Q: The target is a MarR family transcriptional regulator from Lachnoclostridium: MESFLVNFIKMDKLYLQTCHEVVCDYDLTRNEVICLLFLQNNKPLDSAKDIVQYRKISKGLVAKSVESLIDSGYLTVIKDALDSRILHLHPTKECEPILIKLAKARDEFHNYLMAGISEEDQLLLDKISQQMITNLEGMIS

The starting nanobody, numbered sequentially like the target, is: DVQLQASGGGSVQAGGSLRLSCVASQNITNFLYMGWYRQVPGSQRERVALIAFDMITYAGSVEGRFTISRDNAKNSIYLQMNNLKPEDSAVYYCRAFGLGDYWGQGTQVTVSS

Structure prediction before any mutation:
């Protein structure tokens, strides 16, 4: 039975749709929203290289999205102290209303998904999910 | 299958008010998102207002003038439109989506100067 993989795909699509819908008035592309979500949810990871590595979005699409976010005034860039090829991305104050909406959308979507699921089962789900990620990392290495 | 019935449109002078209603044939709590959209002939539909969970958002052009609300007992959503302007003239559509994607048939709003 393939239903749990299909369910994960559905949940991811609806989550990203929710995030895009709640910030639609800011004229952001889906890839730009994904970049902002990454920076918000994956601290201390904060570089374009990190987004490419963890989000499986092409290097070109990440670069285009980051450039657009900088041009719109939502991100600033700081070169890494040790390797000037690494660019650290920092959300600006102008980006804060967007990030607040994205954080609320994440929390509301999470609460919606967990409705009717006991605390014990939520902890078990976390444990199972972590084991699956560990299995995948072992296969890649 | 879900049916959405929009109503409450009409003609009003600038500065006036209208209240749009949209009644769903199913329990509206079954949808993740509900909203109002509008379309002027020859243009794409644009979002006017959205309810997503407990979050409400408005297009900038209507913020402060329009209020979206819902009544779960009546399976309905509403759009209270105050201080109407001629540029608000359009066909208004309700939409229920997230788990499916359904549109109402539209209701005409005409604002004369």
């Amino acid at each position: 039975m393939e239903s749990f993989l299909v369910n994960f795909i559905k949940m991811d699509k609806l989550y990203l749709q929710t995030c895009h819908e709640v910030v639609c008035d800011y004229d952001l592309t889906r890839n730009e929203v994904i970049c902002l979500l990454f920076l918000q949810n994956n601290k201390p990871l904060d570089s374009a290289k990190d987004i490419v590595q963890y989000r499986k979005i092409s290097k070109g699409l990440v670069a285009k999205s980051v450039e657009s976010l900088i041009d719109s005034g939502y991100l600033t860039v700081i070169k890494d102290a040790l390797d000037s090829r690494i660019l650290h991305l920092h959300p600006t104050k102008e980006c804060e209303p967007i990030l607040i909406k994205l954080a609320k959308a994440r929390d509301e979507f999470h609460n919606y998904l967990m409705a009717g699921i006991s605390e014990e089962d939520q902890l078990l789900l976390d444990k199972i999910s972590q084991q699956m990620i560990t299995n995948l990392e072992g296969m890649i290495s | 299958d879900v049916q959405l019935q929009a109503s409450g449109g009409g003609s009003v002078q600038a500065g006036g008010s209208l209240r749009l209603s949209c009644v769903a044939s199913q329990n509206i709590t079954n949808f993740l998102y509900m909203g109002w959209y509008r379309q002027v002939p020859g243009s794409q539909r644009e979002r006017v207002a959205l309810i997503a969970f407990d979050m409400i958002t408005y297009a900038g052009s209507v913020e402060g003038r329009f209020t979206i609300s819902r009544d779960n007992a009546k399976n309905s959503i509403y759009l209270q439109m105050n201080n109407l302007k001629p540029e608000d003239s359009a066909v208004y559509y309700c939409r229920a989506f997230g788990l499916g994607d359904y549109w109402g048939q539209g209701t005409q709003v005409t604002v004369s100067s």

A: All structures and binding effects discussed here are predicted, not measured.

Q: What does F53G+D54S+T57D do to the binder?

A: F53 lies against target T18, E108, F109 and Y112, D54 sits near the like-charged E108, and T57 grazes V22 and K101. The variant ranks lower, so the starting design remains the incumbent. No reliable pose emerges, perhaps because glycine removes a broadly contacting ring.

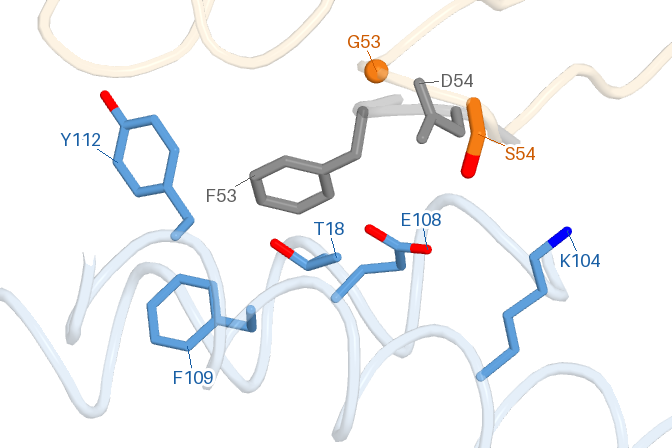
F53G+D54S laid onto the earlier pose, with old side chains gray, new ones orange, and target T18, E108, F109 and Y112 blue. Dashes in these pictures mark polar contacts in a single prediction; only those that persist from model to model count as bonds in the text.

Q: What about L32I+A52L+T57D?

A: L32 touches target L14 and Y112, while A52 and T57 only brush V22, and T57 also K101. This ranks far higher and becomes the incumbent. I32 adds target T18 and F109, L52 reaches T18, A105 and E108, and D57 forms a salt bridge with K101 despite nearby D25. Fuller nonpolar packing and the charge pair plausibly help, though their contributions cannot be separated.

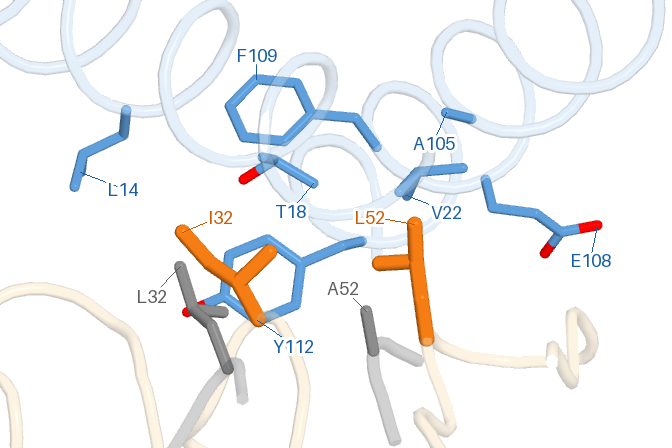
L32I+A52L beside target L14, T18, A105, E108, F109 and Y112.

Q: With those edits carried forward, how does N30A+F31M+L52A fare?

A: N30 hydrogen-bonds through its backbone to target Y112, which F31 skims, and L52 rests on T18, A105 and E108. The variant ranks far worse and has no dependable pose. Returning to alanine probably empties the space that leucine fills against the target's helices.

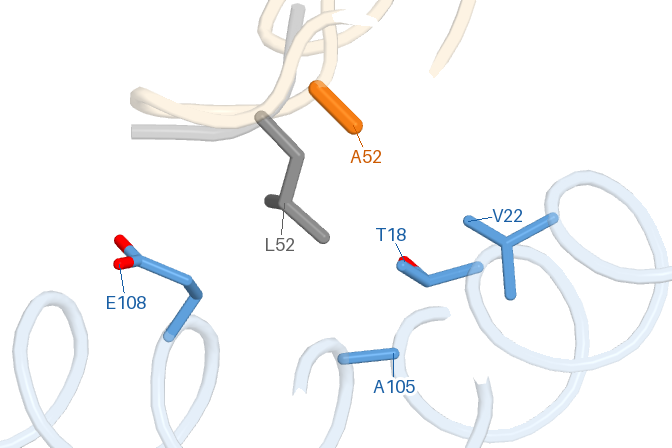
L52A near target T18, V22, A105 and E108.

Q: And L52S+D54N+F97L?

A: In the incumbent, L52 covers target T18, A105 and E108, D54's backbone bonds to E108, and F97 meets L14 and Q17. The result ranks much lower. S52 hydrogen-bonds to target E108, N54 makes only faint contact, and L97 keeps both partners. A polar bond seems a poor substitute for leucine's packing.

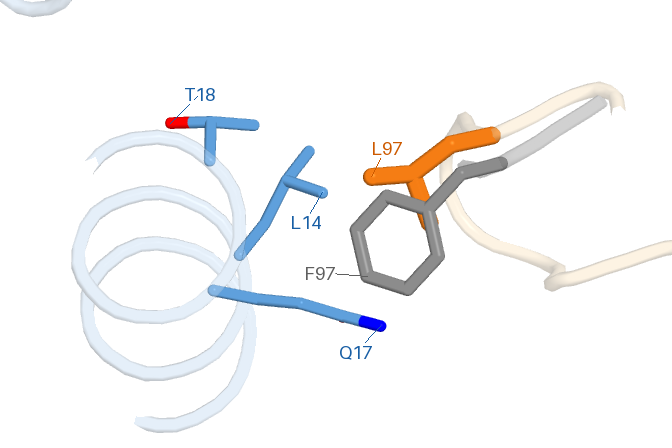
F97L with target L14, Q17 and T18.

Q: What happens with F31G+L52F+D57F?

A: F31 grazes target Y112, L52 sits against T18, A105 and E108, and D57 pairs with K101. This ranks far lower, with no trustworthy placement. A ring may be too bulky at binder position 52, and phenylalanine at 57 cannot form a salt bridge.

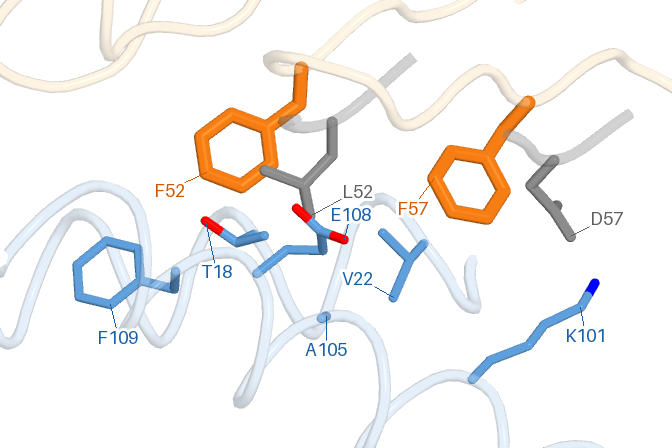
L52F+D57F near target T18, K101, A105 and E108.

Q: How does I32Y+F53T+F97K compare?

A: I32 nestles among target L14, T18, F109 and Y112, F53 touches E108 and N111, and F97 meets L14 and Q17. It ranks much worse. All three new residues make hydrogen bonds, but binder N30 loses its bond to target Y112, and L52 leaves A105. Burying polar groups may cost more than the new bonds return.

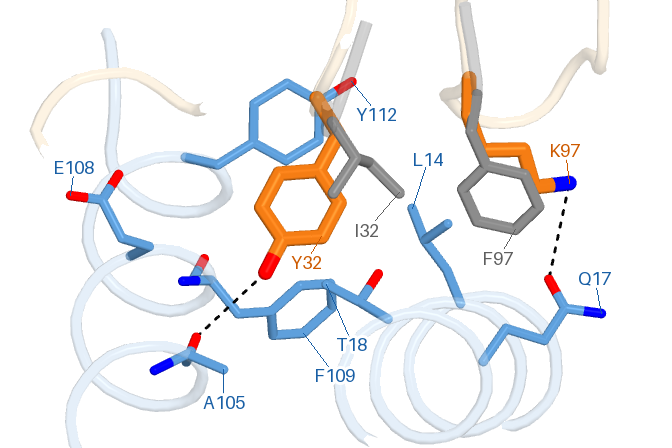
I32Y+F97K among target L14, Q17, A105 and F109.

Q: What comes of N30R+D54K+L99M?

A: The backbones of N30 and D54 bond to target Y112 and E108 respectively, and L99 brushes L14. The variant ranks better and takes over as incumbent. Both backbone bonds persist, M99 packs against target K10, and binder F53 gains Y112. Removing an acid beside target E108 likely eases repulsion, although K54 shows no salt bridge and no edit is tested alone.

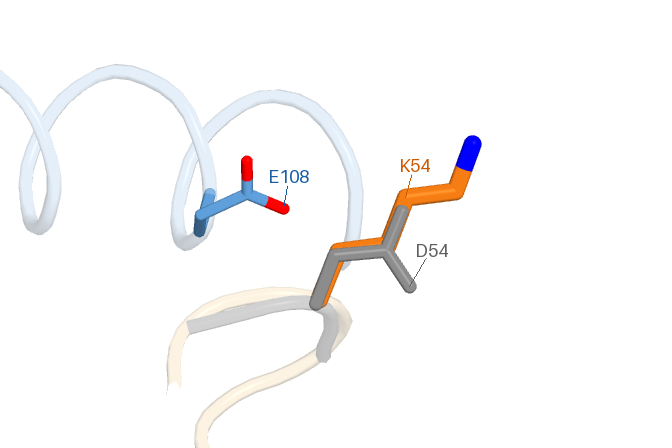
D54K beside target E108.

Q: Building on that design, what does K54N+R95M+F97H do?

A: K54's backbone bonds to target E108, R95 forms a salt bridge with E21, and F97 lies on L14 and Q17. This one ranks far lower. N54 keeps the bond, but M95 has no lasting contact and H97 hardly reaches its partners. The lost charge pair and looser packing are the likely costs.

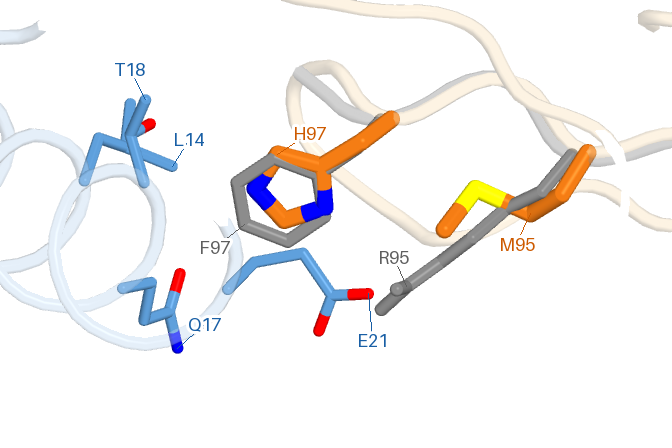
R95M+F97H near target L14, Q17, T18 and E21.

Q: And I32L+F53M+Y58F?

A: I32 contacts target L14, T18, F109 and Y112, F53 spans E108, N111 and Y112, and Y58 skims D25. The variant ranks much worse. L32 retains only target F109 and Y112, M53 only Y112, and F58 nothing steady. Leucine and isoleucine are isomers, so branching may matter here as well as size.

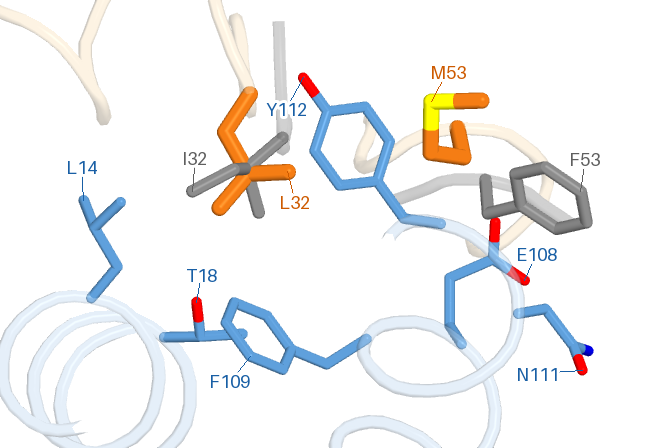
I32L+F53M with target L14, T18, F109, N111 and Y112.

Q: Where does I32N+Y33S+Y58K land?

A: I32 occupies the target patch around L14 and F109, Y33 leans on T18 and E21, and Y58 grazes D25. It ranks far lower, and no clear pose is found. Small polar side chains probably cannot replace the packing at binder positions 32 and 33.

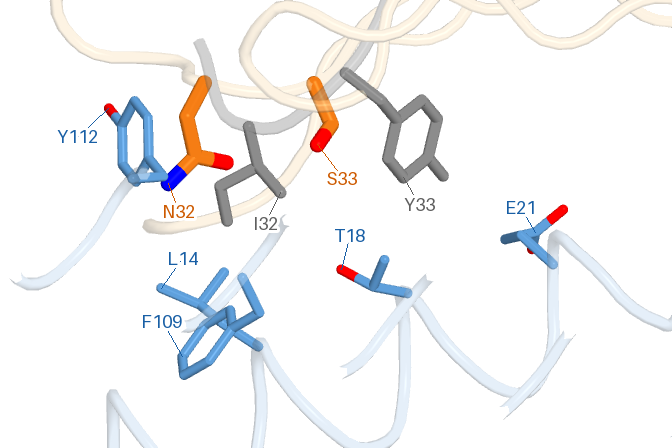
I32N+Y33S near target L14, T18, E21 and F109.

Q: What about L52S+K54H+G98F?

A: L52 packs against target T18, A105 and E108, K54's backbone bonds to E108, and G98 brushes L14. This ranks far worse, without a settled pose. Serine again removes leucine's nonpolar bulk, a plausible cause, though the other edits may contribute.

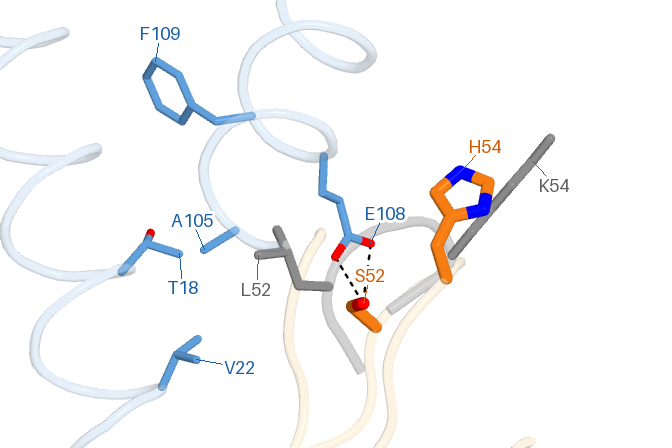
L52S+K54H beside target T18, A105 and E108.

Q: How does L50M+F97M+G98W do?

A: L50 touches target V22, F97 covers L14 and Q17, and G98 just reaches L14. The combination ranks much lower. M50 slips from target V22, M97 shifts to Q17 and T18, and W98 adds little contact. Binder I32 and Y33 both lose target T18, suggesting a disturbance of the central packing.

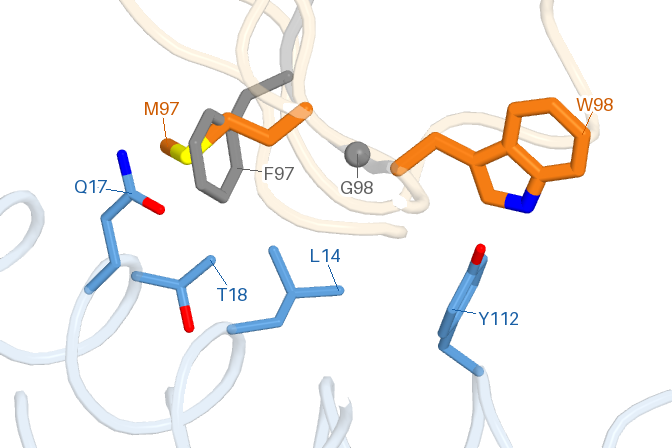
F97M+G98W with target L14, Q17, T18 and Y112.

Q: And F31H+Y33N+F97R?

A: F31 skims target Y112, Y33 rests on T18 and E21, and F97 on L14 and Q17. The variant ranks far worse and cannot be placed reliably. Trading two packed rings for polar side chains probably removes too much contact surface.

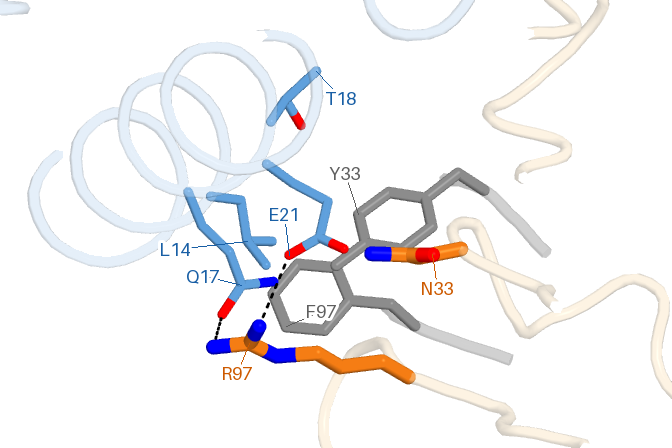
Y33N+F97R near target L14, Q17, T18 and E21.

Q: What follows from Y33D+Y58F+G98M?

A: Y33 lies against target T18 and E21, while Y58 and G98 lightly touch D25 and L14 respectively. It ranks much lower, with the pose unresolved. Aspartate would put negative charge near target E21, perhaps adding repulsion to the loss of the ring.

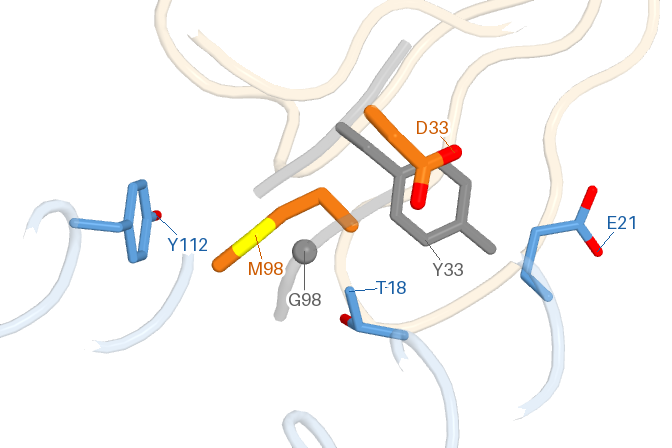
Y33D+G98M beside target T18, E21 and Y112.

Q: How about I32V+L52V+A59N?

A: I32 and L52 share target T18 and extend to F109 and A105 respectively, while A59 grazes D25. This ranks far lower and yields no convincing pose. Valine is nonpolar but one carbon smaller, so reach may matter at these positions.

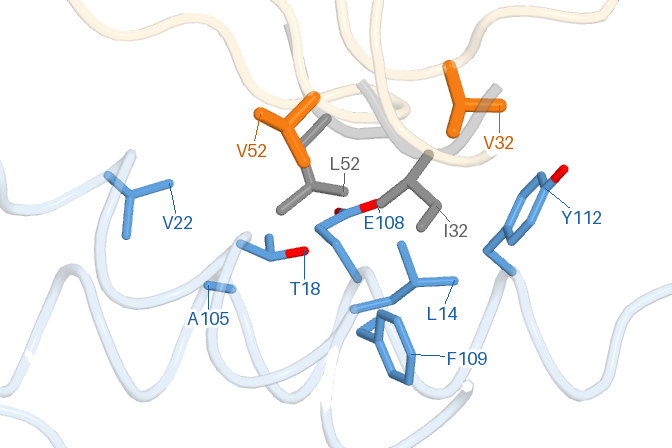
I32V+L52V among target L14, T18, A105 and F109.

Q: What does R30Y+L52I+D57E change?

A: R30's backbone bonds to target Y112, L52 meets T18, A105 and E108, and D57 pairs with K101. The variant ranks much worse. The bond and salt bridge survive, but I52 exchanges target A105 and E108 for V22, and binder Y33 loses T18. Leucine's particular shape appears to fit better.

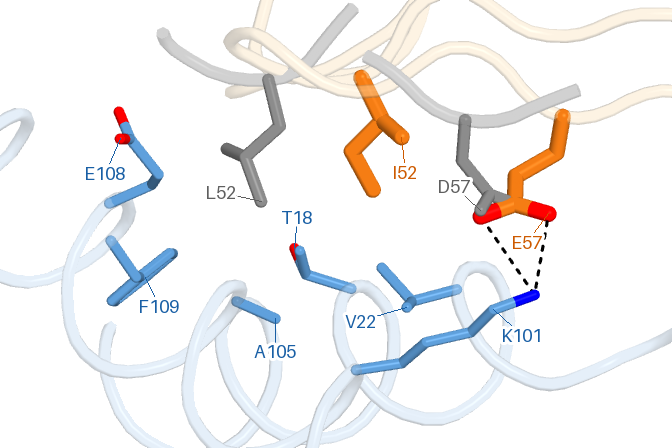
L52I+D57E near target T18, V22, K101 and A105.

Q: And F53L+D57Y+F97Y?

A: F53 spans target E108, N111 and Y112, D57 pairs with K101, and F97 touches L14 and Q17. It ranks far lower. L53 loses target N111, Y57 moves to V22, and Y97 keeps its partners. The missing K101 salt bridge may contribute, along with reduced packing by binder I32 and Y33.

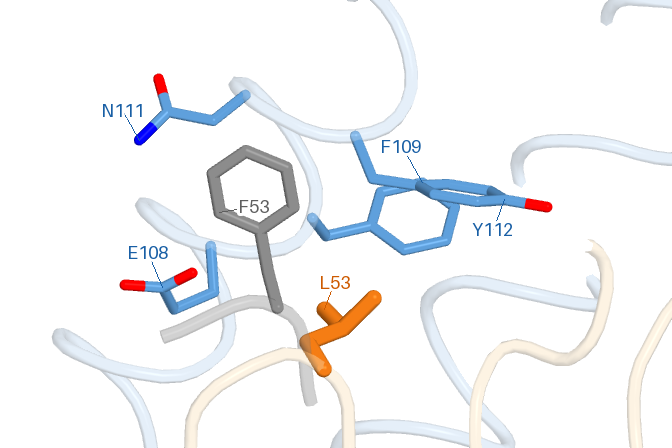
F53L with target E108, F109, N111 and Y112.

Q: How does R30L+I32W+F53S fare?

A: R30's backbone bonds to target Y112, I32 fits among L14, T18, F109 and Y112, and F53 covers E108, N111 and Y112. This ranks much worse. L30 loses the bond, W32 hydrogen-bonds to target T18 but leaves L14, and S53 offers only a backbone bond to E108. The new bonds apparently cannot offset the lost packing.

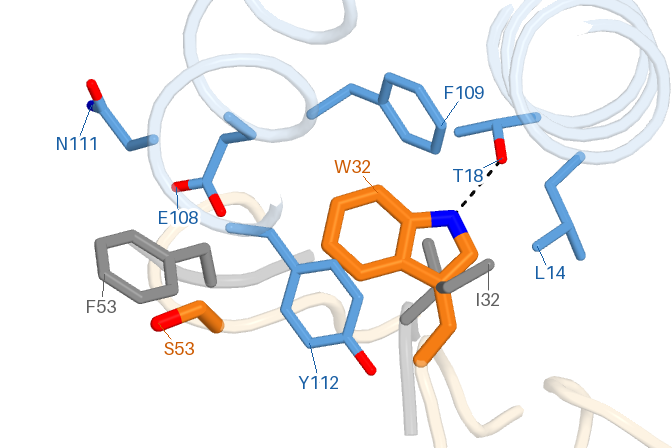
I32W+F53S beside target L14, T18, E108 and Y112.

Q: Which design is best overall?

A: The incumbent carrying L32I+A52L+T57D and N30R+D54K+L99M ranks far higher than the start, and its interface is predicted with confidence: DVQLQASGGGSVQAGGSLRLSCVASQNITRFIYMGWYRQVPGSQRERVALILFKMIDYAGSVEGRFTISRDNAKNSIYLQMNNLKPEDSAVYYCRAFGMGDYWGQGTQVTVSS

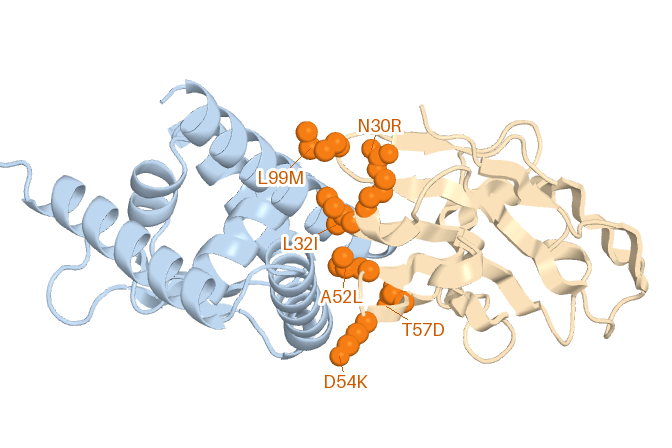
The whole final complex, with the target pale blue, the binder pale orange and side chains changed from the start as orange spheres.

Q: What does this target want from a binder?

A: The predictions favor closely fitted nonpolar side chains against its helices: binder I32 on target L14, T18, F109 and Y112, L52 on T18, A105 and E108, and M55 near V22 and A105. Aromatic binder residues Y33, F53 and F97 extend that surface. They also favor complementary charges, with binder D57 facing target K101, R95 facing E21, and no acid at binder position 54 beside target E108.

Because the edits come in groups, each preference is an inference. Still, the predictions argue against resizing or rebranching binder positions 32 and 52, swapping the packed rings for small or polar side chains, and giving up either salt bridge.